Mutating an antibody Fv against a phage gp6-like head-tail connector protein

Target, the phage gp6-like head-tail connector protein from Bacillaceae: MLEKLKNYLRVTWDDENEDLDQILKRGKDYLNEIAGVELDFEKDSLAIQLLLDFGRYVYNNSFELFEANFESQLLRLSLREGLKEHAENE

Starting Fv (H: marks the heavy chain and L: the light, each numbered sequentially): VH: QVQLQESGAEVMKPGASVKISCKATGYTSDDDLAEWVKQRPGHGLEWIGEILLEYGLTYYNEKFKGKATFTADTSSNTAYMQLSSLTSEDSAVYYCARFHKAKDYWGQGTTLTVSS VL: DIELTQSPATLSVTPGDSVSLSCRASQSINRRLHWYQQKSHESPRLLIKYASTLESGIPSRFSGSGSGTDFTLSINSVETEDFGMYFCQQIFLPPLTFGGGTKLEIK

This is the structural model for those sequences.
């Protein structure tokens, strides 16, 4: 995931690898809280998209713009996981 | 040796659709990002959007939502852009650019002419 | 959207002159700016990445500077092969917009 984020940001240096890993950790925690489950950030394309764009916006000090610009996708993530939980309980 | 090859020039009628291809040779498409750029005389360069080929994840410039649709075929290392409901405003040169492992590669451009 | 304003629109110079091209962003983009050269009938070519990092294979007479909102591309001793269009692009936030361009032409 670190190398994917670096390509997405067009970052070519290694000096920020620890900082980028912390951004990824923060992003996973944030998205898991919204979903109410632990997401699969290797196979779930909506989760991967949101994590990479979380990383891009946070890296560029623009977290409030991330929430504004991805409001519908974040809502879709939350609703999708609620529907899965409902189906599994029936 | 990396090369990007775009599909050839197209002449289309208004209202039609066209699909432009961008094939890369010399590397694999994992972690590969393709961008699409429009250029008309007097309008400079316009960023249409991007696709992350491995996952098919897209980001569109709002100006091109509903006009452009990106897809990818990772087995052939090819990115695609479809333009729908063509008008004369869509007549332009369209570039694909690929960012892969800290390097930027550009296709030769695809000239689209929309005329009645 | 982040707007990039390039100035001047056209620069007319003699080979051997040194020039500076300006790109101004509508908000701070830190150093998330690329510079491209486009010669007539050619694809854009990346010159400078991240405001000041010279791309591999680009002559050292090209340099970039700036951070925040004000950016400069400098060409020391312009050569005949340098004439063409120059564009800046921000890679800070989508849409990844381009400036309107500066035409460098022979006087």
């Amino acid at each position: 995931m670190l190398e994917k984020l670096k390509n997405y940001l067009r970052v070519t240096w290694d000096d920020e690898n620890e900082d980028l890993d912390q951004i990824l950790k923060r992003g996973k925690d944030y998205l898991n809280e919204i979903a109410g489950v632990e997401l699969d950030f290797e196979k779930d394309s909506l989760a991967i998209q949101l994590l990479l764009d979380f990383g891009r916006y946070v890296y560029n000090n623009s977290f409030e713009l991330f929430e504004a610009n991805f409001e519908s996708q974040l809502l879709r993530l939350s609703l999708r996981e609620g529907l899965k939980e409902h189906a599994e309980n029936e | 040796q990396v090369q990007l090859q775009e599909s050839g020039a197209e002449v289309m009628k208004p209202g039609a659709s066209v699909k432009i291809s961008c094939k890369a040779t010399g590397y694999t498409s994992d972690d590969d990002l393709a961008e699409w750029v429009k250029q008309r005389p007097g309008h400079g360069l316009e960023w249409i959007g991007e696709i992350l080929l491995e996952y098919g994840l897209t980001y569109y410039n709002e100006k091109f939502k509903g006009k452009a649709t990106f897809t990818a075929d990772t087995s052939s290392n090819t990115a695609y852009m479809q333009l729908s409901s063509l008008t004369s405003e869509d007549s332009a040169v369209y570039y694909c650019a690929r960012f892969h492992k800290a390097k930027d590669y550009w296709g030769q451009g695809t000239t689209l002419t929309v005329s009645s | 959207d982040i707007e990039l304003t390039q100035s001047p629109a056209t620069l007319s110079v003699t080979p051997g002159d040194s020039v500076s091209l300006s790109c101004r962003a509508s908000q701070s983009i830190n150093r998330r700016l690329h510079w491209y050269q486009q010669k007539s009938h050619e694809s854009p070519r990346l010159l400078i990445k991240y405001a000041s990092t010279l791309e591999s294979g680009i002559p050292s007479r090209f340099s970039g500077s700036g951070s925040g909102t004000d950016f400069t591309l400098s060409i020391n001793s312009v050569e005949t092969e340098d004439f063409g269009m120059y564009f800046c692009q921000q890679i800070f936030l989508p849409p990844l917009t381009f400036g309107g361009g500066t035409k460098l032409e022979i006087k």

All structures and binding effects here are computed predictions that only experiments could confirm.

(1) Q: How does L:P94Y affect the bound state? A: Its predicted stability is about the same. L:Pro94 rests against target Arg56, whereas the tyrosine lies against target Asn60. The pose shifts, gaining contacts with target Tyr8 but losing the salt bridge from H:Glu50 to target Arg10, so gains and losses may cancel. The starting design remains the template for further mutations.

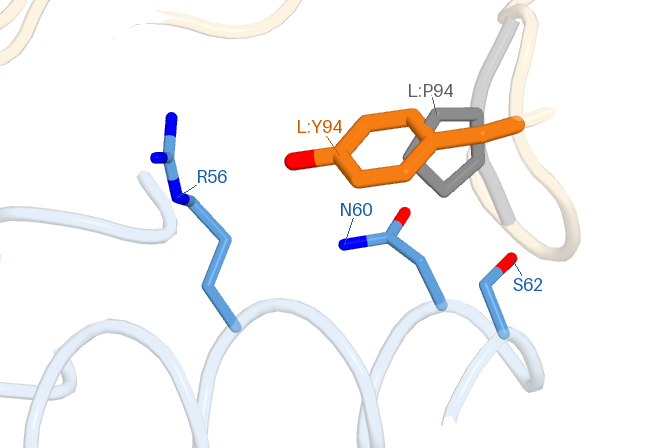
L:P94Y near target Arg56, Asn60 and Ser62, with the old binder overlaid on the new pose (old side chain gray, new orange, target residues blue). The close-ups each come from a single predicted structure, whose polar contacts are dashed; the discussion ignores those that don't recur across predictions.

(2) Q: Would you expect H:D31E + L:F92L to loosen the binder's hold? A: Yes, the modelled hold loosens. In the template, H:Asp31 forms a salt bridge with target Lys4 and L:Phe92 leans on target Asn60. The mutant cannot be placed reliably, leaving it unclear whether the longer acid or the missing ring is responsible. Neither mutation is kept.

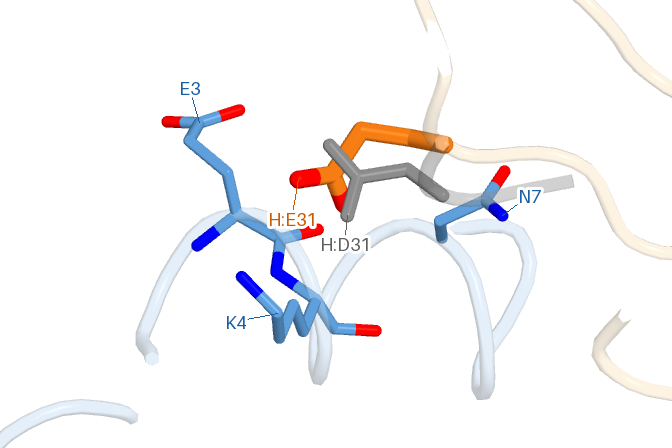
H:D31E beside target Glu3, Lys4 and Asn7.

(3) Q: Does H:E50V + H:L52E improve or worsen binding? A: It worsens predicted binding. Valine cannot reproduce the salt bridges from H:Glu50 to target Arg10 and Arg56, and H:Glu52 puts a charge where leucine grazes target Leu52. Either could hurt, though the mutant's pose is uncertain. The template stays.

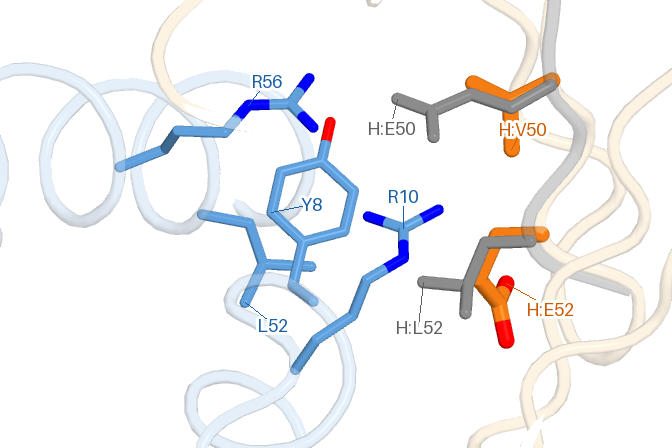
H:E50V + H:L52E overlaid on the template's pose, with target Tyr8, Arg10, Leu52 and Arg56.

(4) Q: Is L:F92Y + L:L96E tolerated without loss of affinity? A: Yes, computed affinity is about unchanged. L:Tyr92 keeps a ring against target Asn60 and adds a hydrogen bond to its backbone. L:Glu96 forms a salt bridge with target Arg10, which the leucine only brushes, but H:Glu50 loses its own, so one acid seems to stand in for another. The template is retained.

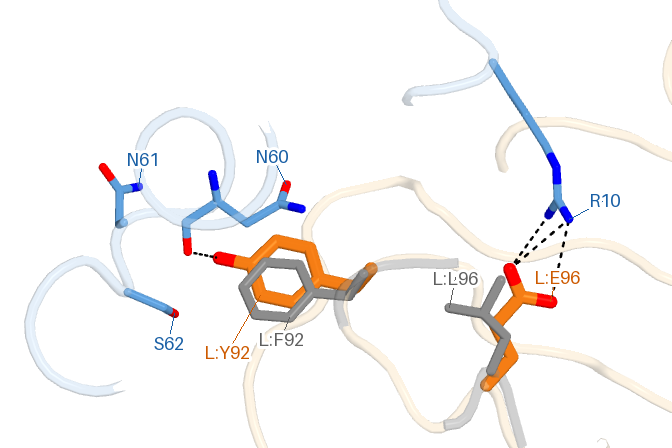
L:F92Y + L:L96E with target Arg10, Asn60, Asn61 and Ser62.

(5) Q: True or false: the L:F92Q mutant and the template bind about equally? A: False, the mutant is predicted to bind worse. L:Phe92 meets target Asn60 through packing and a backbone hydrogen bond, while glutamine yields no dependable pose. Since the tyrosine-bearing mutant holds up, an aromatic ring probably suits this spot better than a flexible amide. Phenylalanine stays.

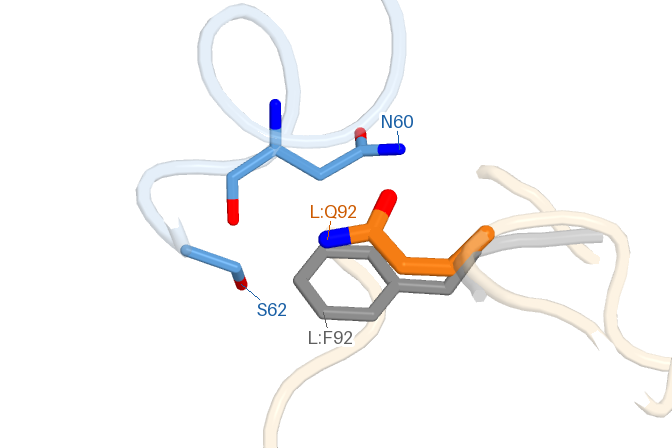
L:F92Q overlaid on the template's pose, near target Asn60 and Ser62.

(6) Q: Would you expect H:F99I + L:T53R to destabilise the complex? A: No, it is predicted to be stabilised. H:Ile99 packs against target Arg10 as the phenylalanine does, and backbone hydrogen bonds now join H:Ile99, H:Lys101 and H:Ala102 to target Asn7, perhaps because a smaller side chain lets CDR-H3 settle closer. L:Thr53 has no steady partner, whereas the longer arginine reaches target Trp13 and pairs with target Asp15. Either mutation could supply the gain, and both enter the template.

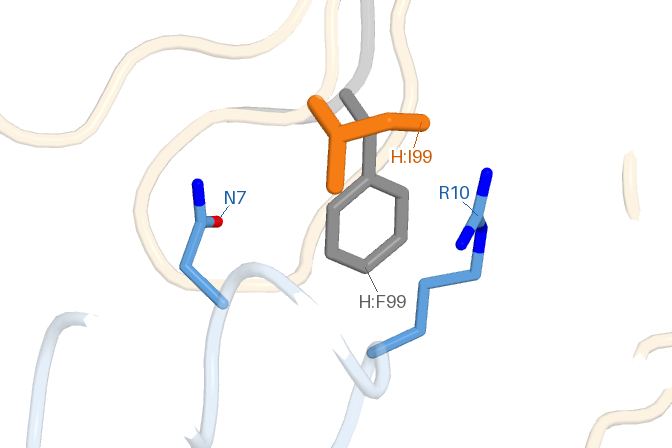
H:F99I with target Asn7 and Arg10.

(7) Q: What does H:I99Y + L:R32W do to the bound state? A: It is strongly destabilised in the prediction. L:Arg32 hydrogen-bonds to target Asn60 and the backbone of target Tyr59, which a rigid tryptophan is unlikely to match, and H:Tyr99 brings back bulk near target Arg10. With no trustworthy pose, both explanations are tentative. The template stands.

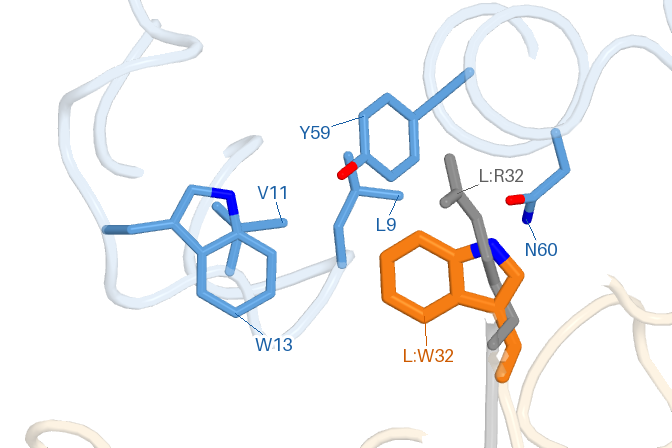
L:R32W among target Leu9, Val11, Trp13, Tyr59 and Asn60.

(8) Q: Is H:L33I + H:H100Y likely to loosen the grip on the target? A: Yes, the predicted grip is weaker. H:Leu33 only skims the target, while isoleucine packs against target Asn7 and Tyr8. Both H:His100 and H:Tyr100 hardly reach target Asn7. L:Lys49 loses a hydrogen bond to the backbone of target Arg10, but the local contacts do not explain the decline. The pair is dropped.

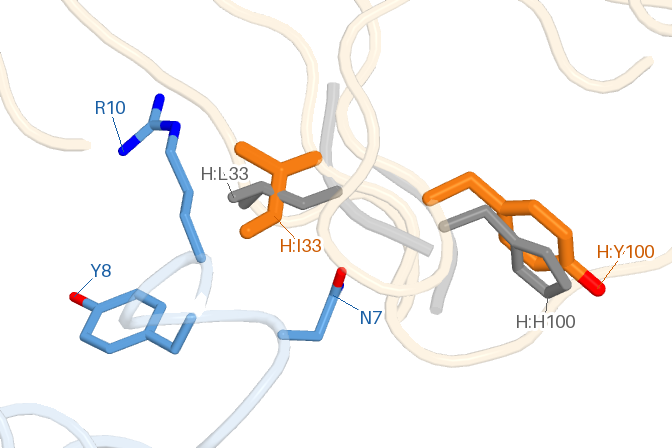
H:L33I + H:H100Y with target Asn7, Tyr8 and Arg10.

(9) Q: Is binding better or worse with H:H100Y + L:E55L + L:P94Q? A: It is predicted to be far better. L:Gln94 trades proline's packing against target Arg56 for a hydrogen bond to target Tyr8, and that arginine exchanges its salt bridge with H:Glu50 for a backbone hydrogen bond with L:Ile91. H:Tyr100 stays peripheral, and neither L:Glu55 nor L:Leu55 has a steady target contact. The glutamine is the most visible explanation, but its effect is not isolated. All three join the template.

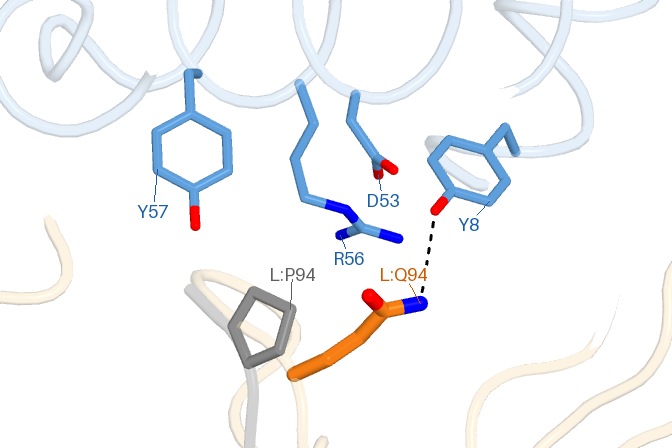
L:P94Q with target Tyr8, Asp53, Arg56 and Tyr57.

(10) Q: Can the binder take H:L57N + L:R32Y without losing affinity? A: No, predicted affinity falls sharply. The mutations replace a leucine lying against target Ser45 and Gln49 and the arginine bonded to target Tyr59 and Asn60. No reliable pose emerges, but a second setback with a ring replacing L:Arg32 suggests its flexible hydrogen-bond donors matter. The template is unchanged.

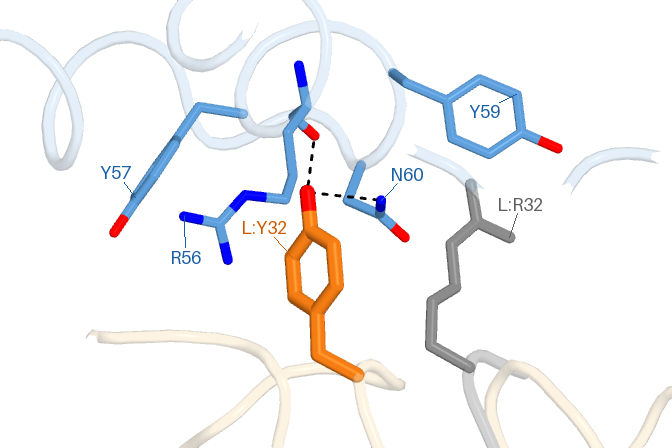
L:R32Y with target Arg56, Tyr57, Tyr59 and Asn60.

(11) Q: True or false: H:L33V + H:L57N + L:R53M binds about as well as the template? A: False, its computed binding is far worse. H:Leu33 packs against target Tyr8 in the current template, a contact the shorter valine loses. H:Asn57 swaps packing on target Ser45 for a hydrogen bond to its backbone, and L:Met53, like the arginine, touches target Trp13. H:Glu50 also loses its salt bridge to target Arg10. Reduced packing and charge pairing may both contribute, and none of the mutations is kept.

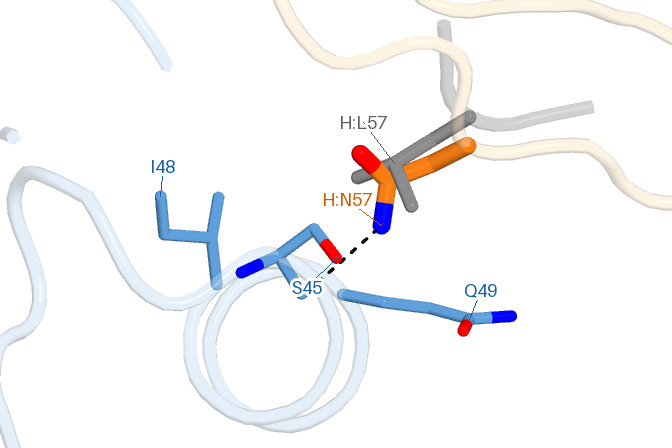
H:L57N with target Ser45, Ile48 and Gln49.

(12) Q: Would H:E50L + H:A102D destabilise the complex? A: Yes, severely, according to the prediction. Leucine removes the charge that pairs with target Arg10. H:Ala102 nestles against target Arg10, Val11 and Thr12, where a larger, charged aspartate may not fit, although the mutant's placement is uncertain. The template carries on.

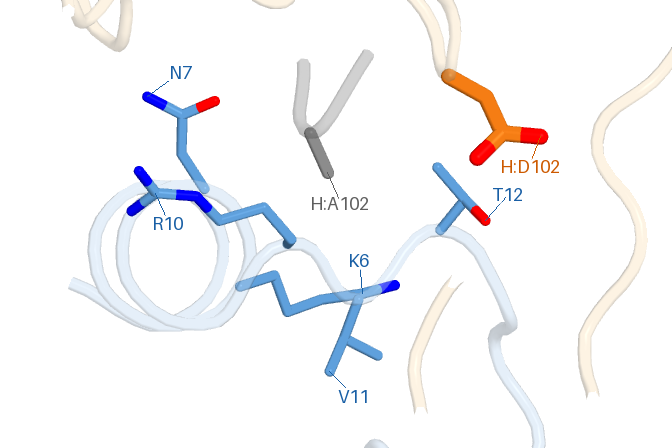
H:A102D overlaid on the template's pose, with target Lys6, Asn7, Arg10, Val11 and Thr12.

(13) Q: How would you characterise the impact of H:L33G + L:R53S on the bound state? A: The modelled bound state is greatly destabilised. H:Leu33 contacts target Tyr8 and L:Arg53 contacts target Trp13. Glycine and serine are probably too small to reach those rings, though there is no firm pose to check. Both mutations are discarded.

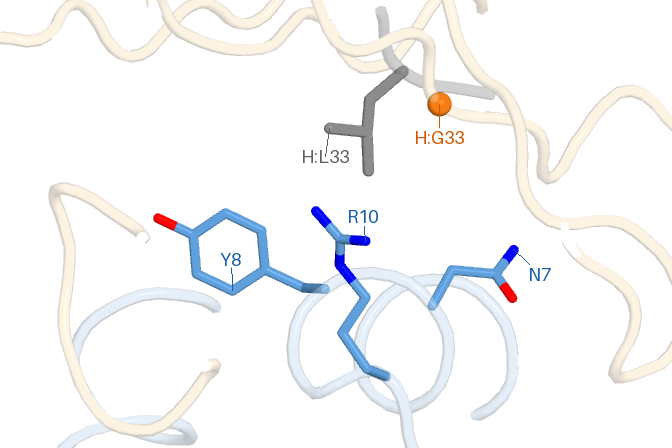
H:L33G with target Asn7, Tyr8 and Arg10.

(14) Q: Would you expect H:D32M + H:E50G to weaken the binder's hold? A: Yes, the predicted hold is much looser. H:Asp32 only grazes target Asn7, so losing the salt bridge from H:Glu50 to target Arg10 seems the likelier cause. However, the pose is unresolved, and none of the H:Glu50 replacements so far is tested alone. The template stays.

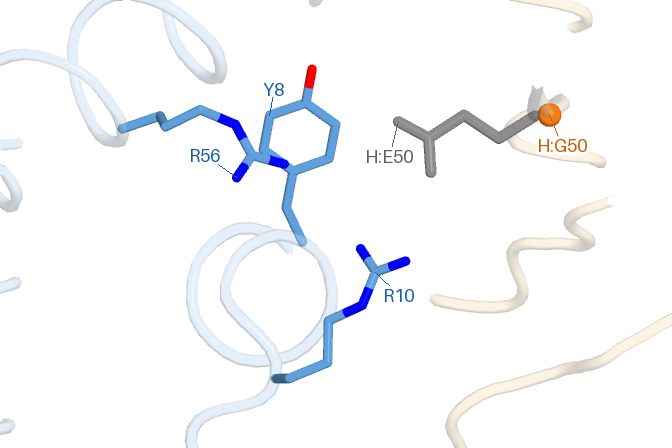
H:E50G overlaid on the template's pose, with target Tyr8, Arg10 and Arg56.

(15) Q: Can you tell whether H:L52I improves or worsens binding? A: It improves predicted binding. Leucine and isoleucine both sit against target Tyr8, so the contacts do not reveal why. Branching nearer the backbone may give a better fit. H:Ile52 enters the template.

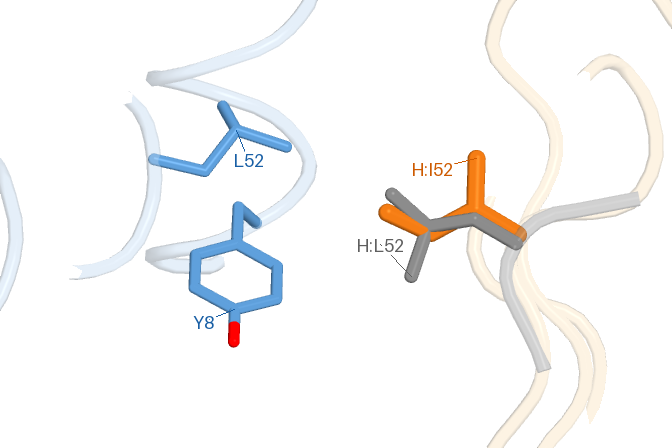
H:L52I with target Tyr8 and Leu52.

(16) Q: Is H:L57I + L:N30L tolerated without loss of affinity? A: Yes, and computed affinity even improves. H:Ile57 keeps leucine's contacts with target Ser45, Ile48 and Gln49, while L:Leu30 packs against target Asn60 instead of hydrogen-bonding to its backbone. H:Tyr59 takes over from H:Ile52 against target Tyr8, and H:Tyr55 gains a hydrogen bond to the backbone of target Glu42. CDR-H2 may be better seated, though neither mutation can be credited alone. Both are kept.

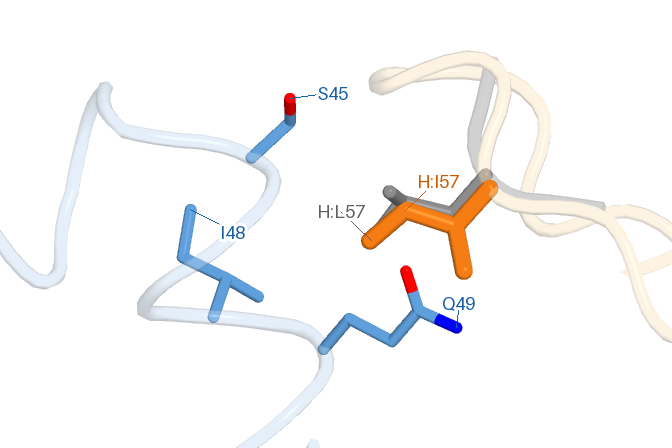
H:L57I with target Ser45, Ile48 and Gln49.

The best design overall carries H:L52I + H:L57I + H:F99I + H:H100Y + L:N30L + L:T53R + L:E55L + L:P94Q. It is predicted to bind far better than the starting Fv, with a confidently modelled interface.

Final sequence: VH: QVQLQESGAEVMKPGASVKISCKATGYTSDDDLAEWVKQRPGHGLEWIGEIILEYGITYYNEKFKGKATFTADTSSNTAYMQLSSLTSEDSAVYYCARIYKAKDYWGQGTTLTVSS VL: DIELTQSPATLSVTPGDSVSLSCRASQSILRRLHWYQQKSHESPRLLIKYASRLLSGIPSRFSGSGSGTDFTLSINSVETEDFGMYFCQQIFLQPLTFGGGTKLEIK

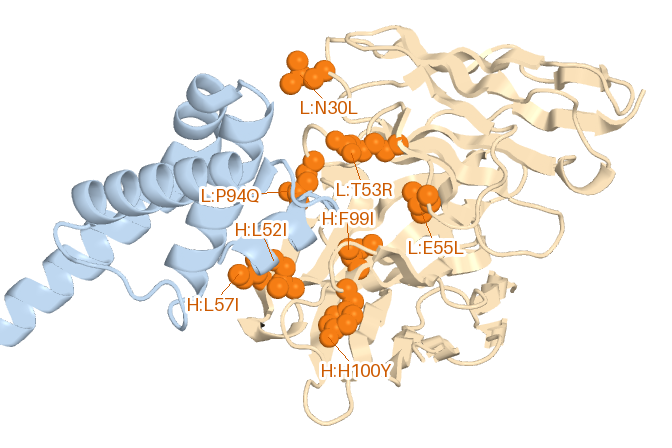
The whole final complex, with the target pale blue, the binder pale orange and side chains that differ from the start as orange spheres.

Against this target, the predictions favor acids facing its basic residues: H:Asp31 and H:Glu54 at target Lys4, and H:Glu35 and H:Glu50 at target Arg10. They also favor a CDR-H3 whose backbone bonds to target Asn7, with aliphatic H:Ile99 and small H:Ala102. In CDR-H2, the preferred pattern is isoleucine at H:52 and H:57, with H:Tyr55 and H:Tyr59 supplying both packing and hydrogen bonds. On the light chain, it is L:Arg32 and an aromatic L:92 around target Asn60, L:Tyr50 and long L:Arg53 against target Trp13, and polar L:Gln94 at target Tyr8.

The predictions argue against glutamine at L:92. Less certainly, since these mutations come only in combinations, they also disfavor removing the acid at H:50, shrinking H:Leu33, putting a ring at L:32, or placing asparagine at H:57 or aspartate at H:102.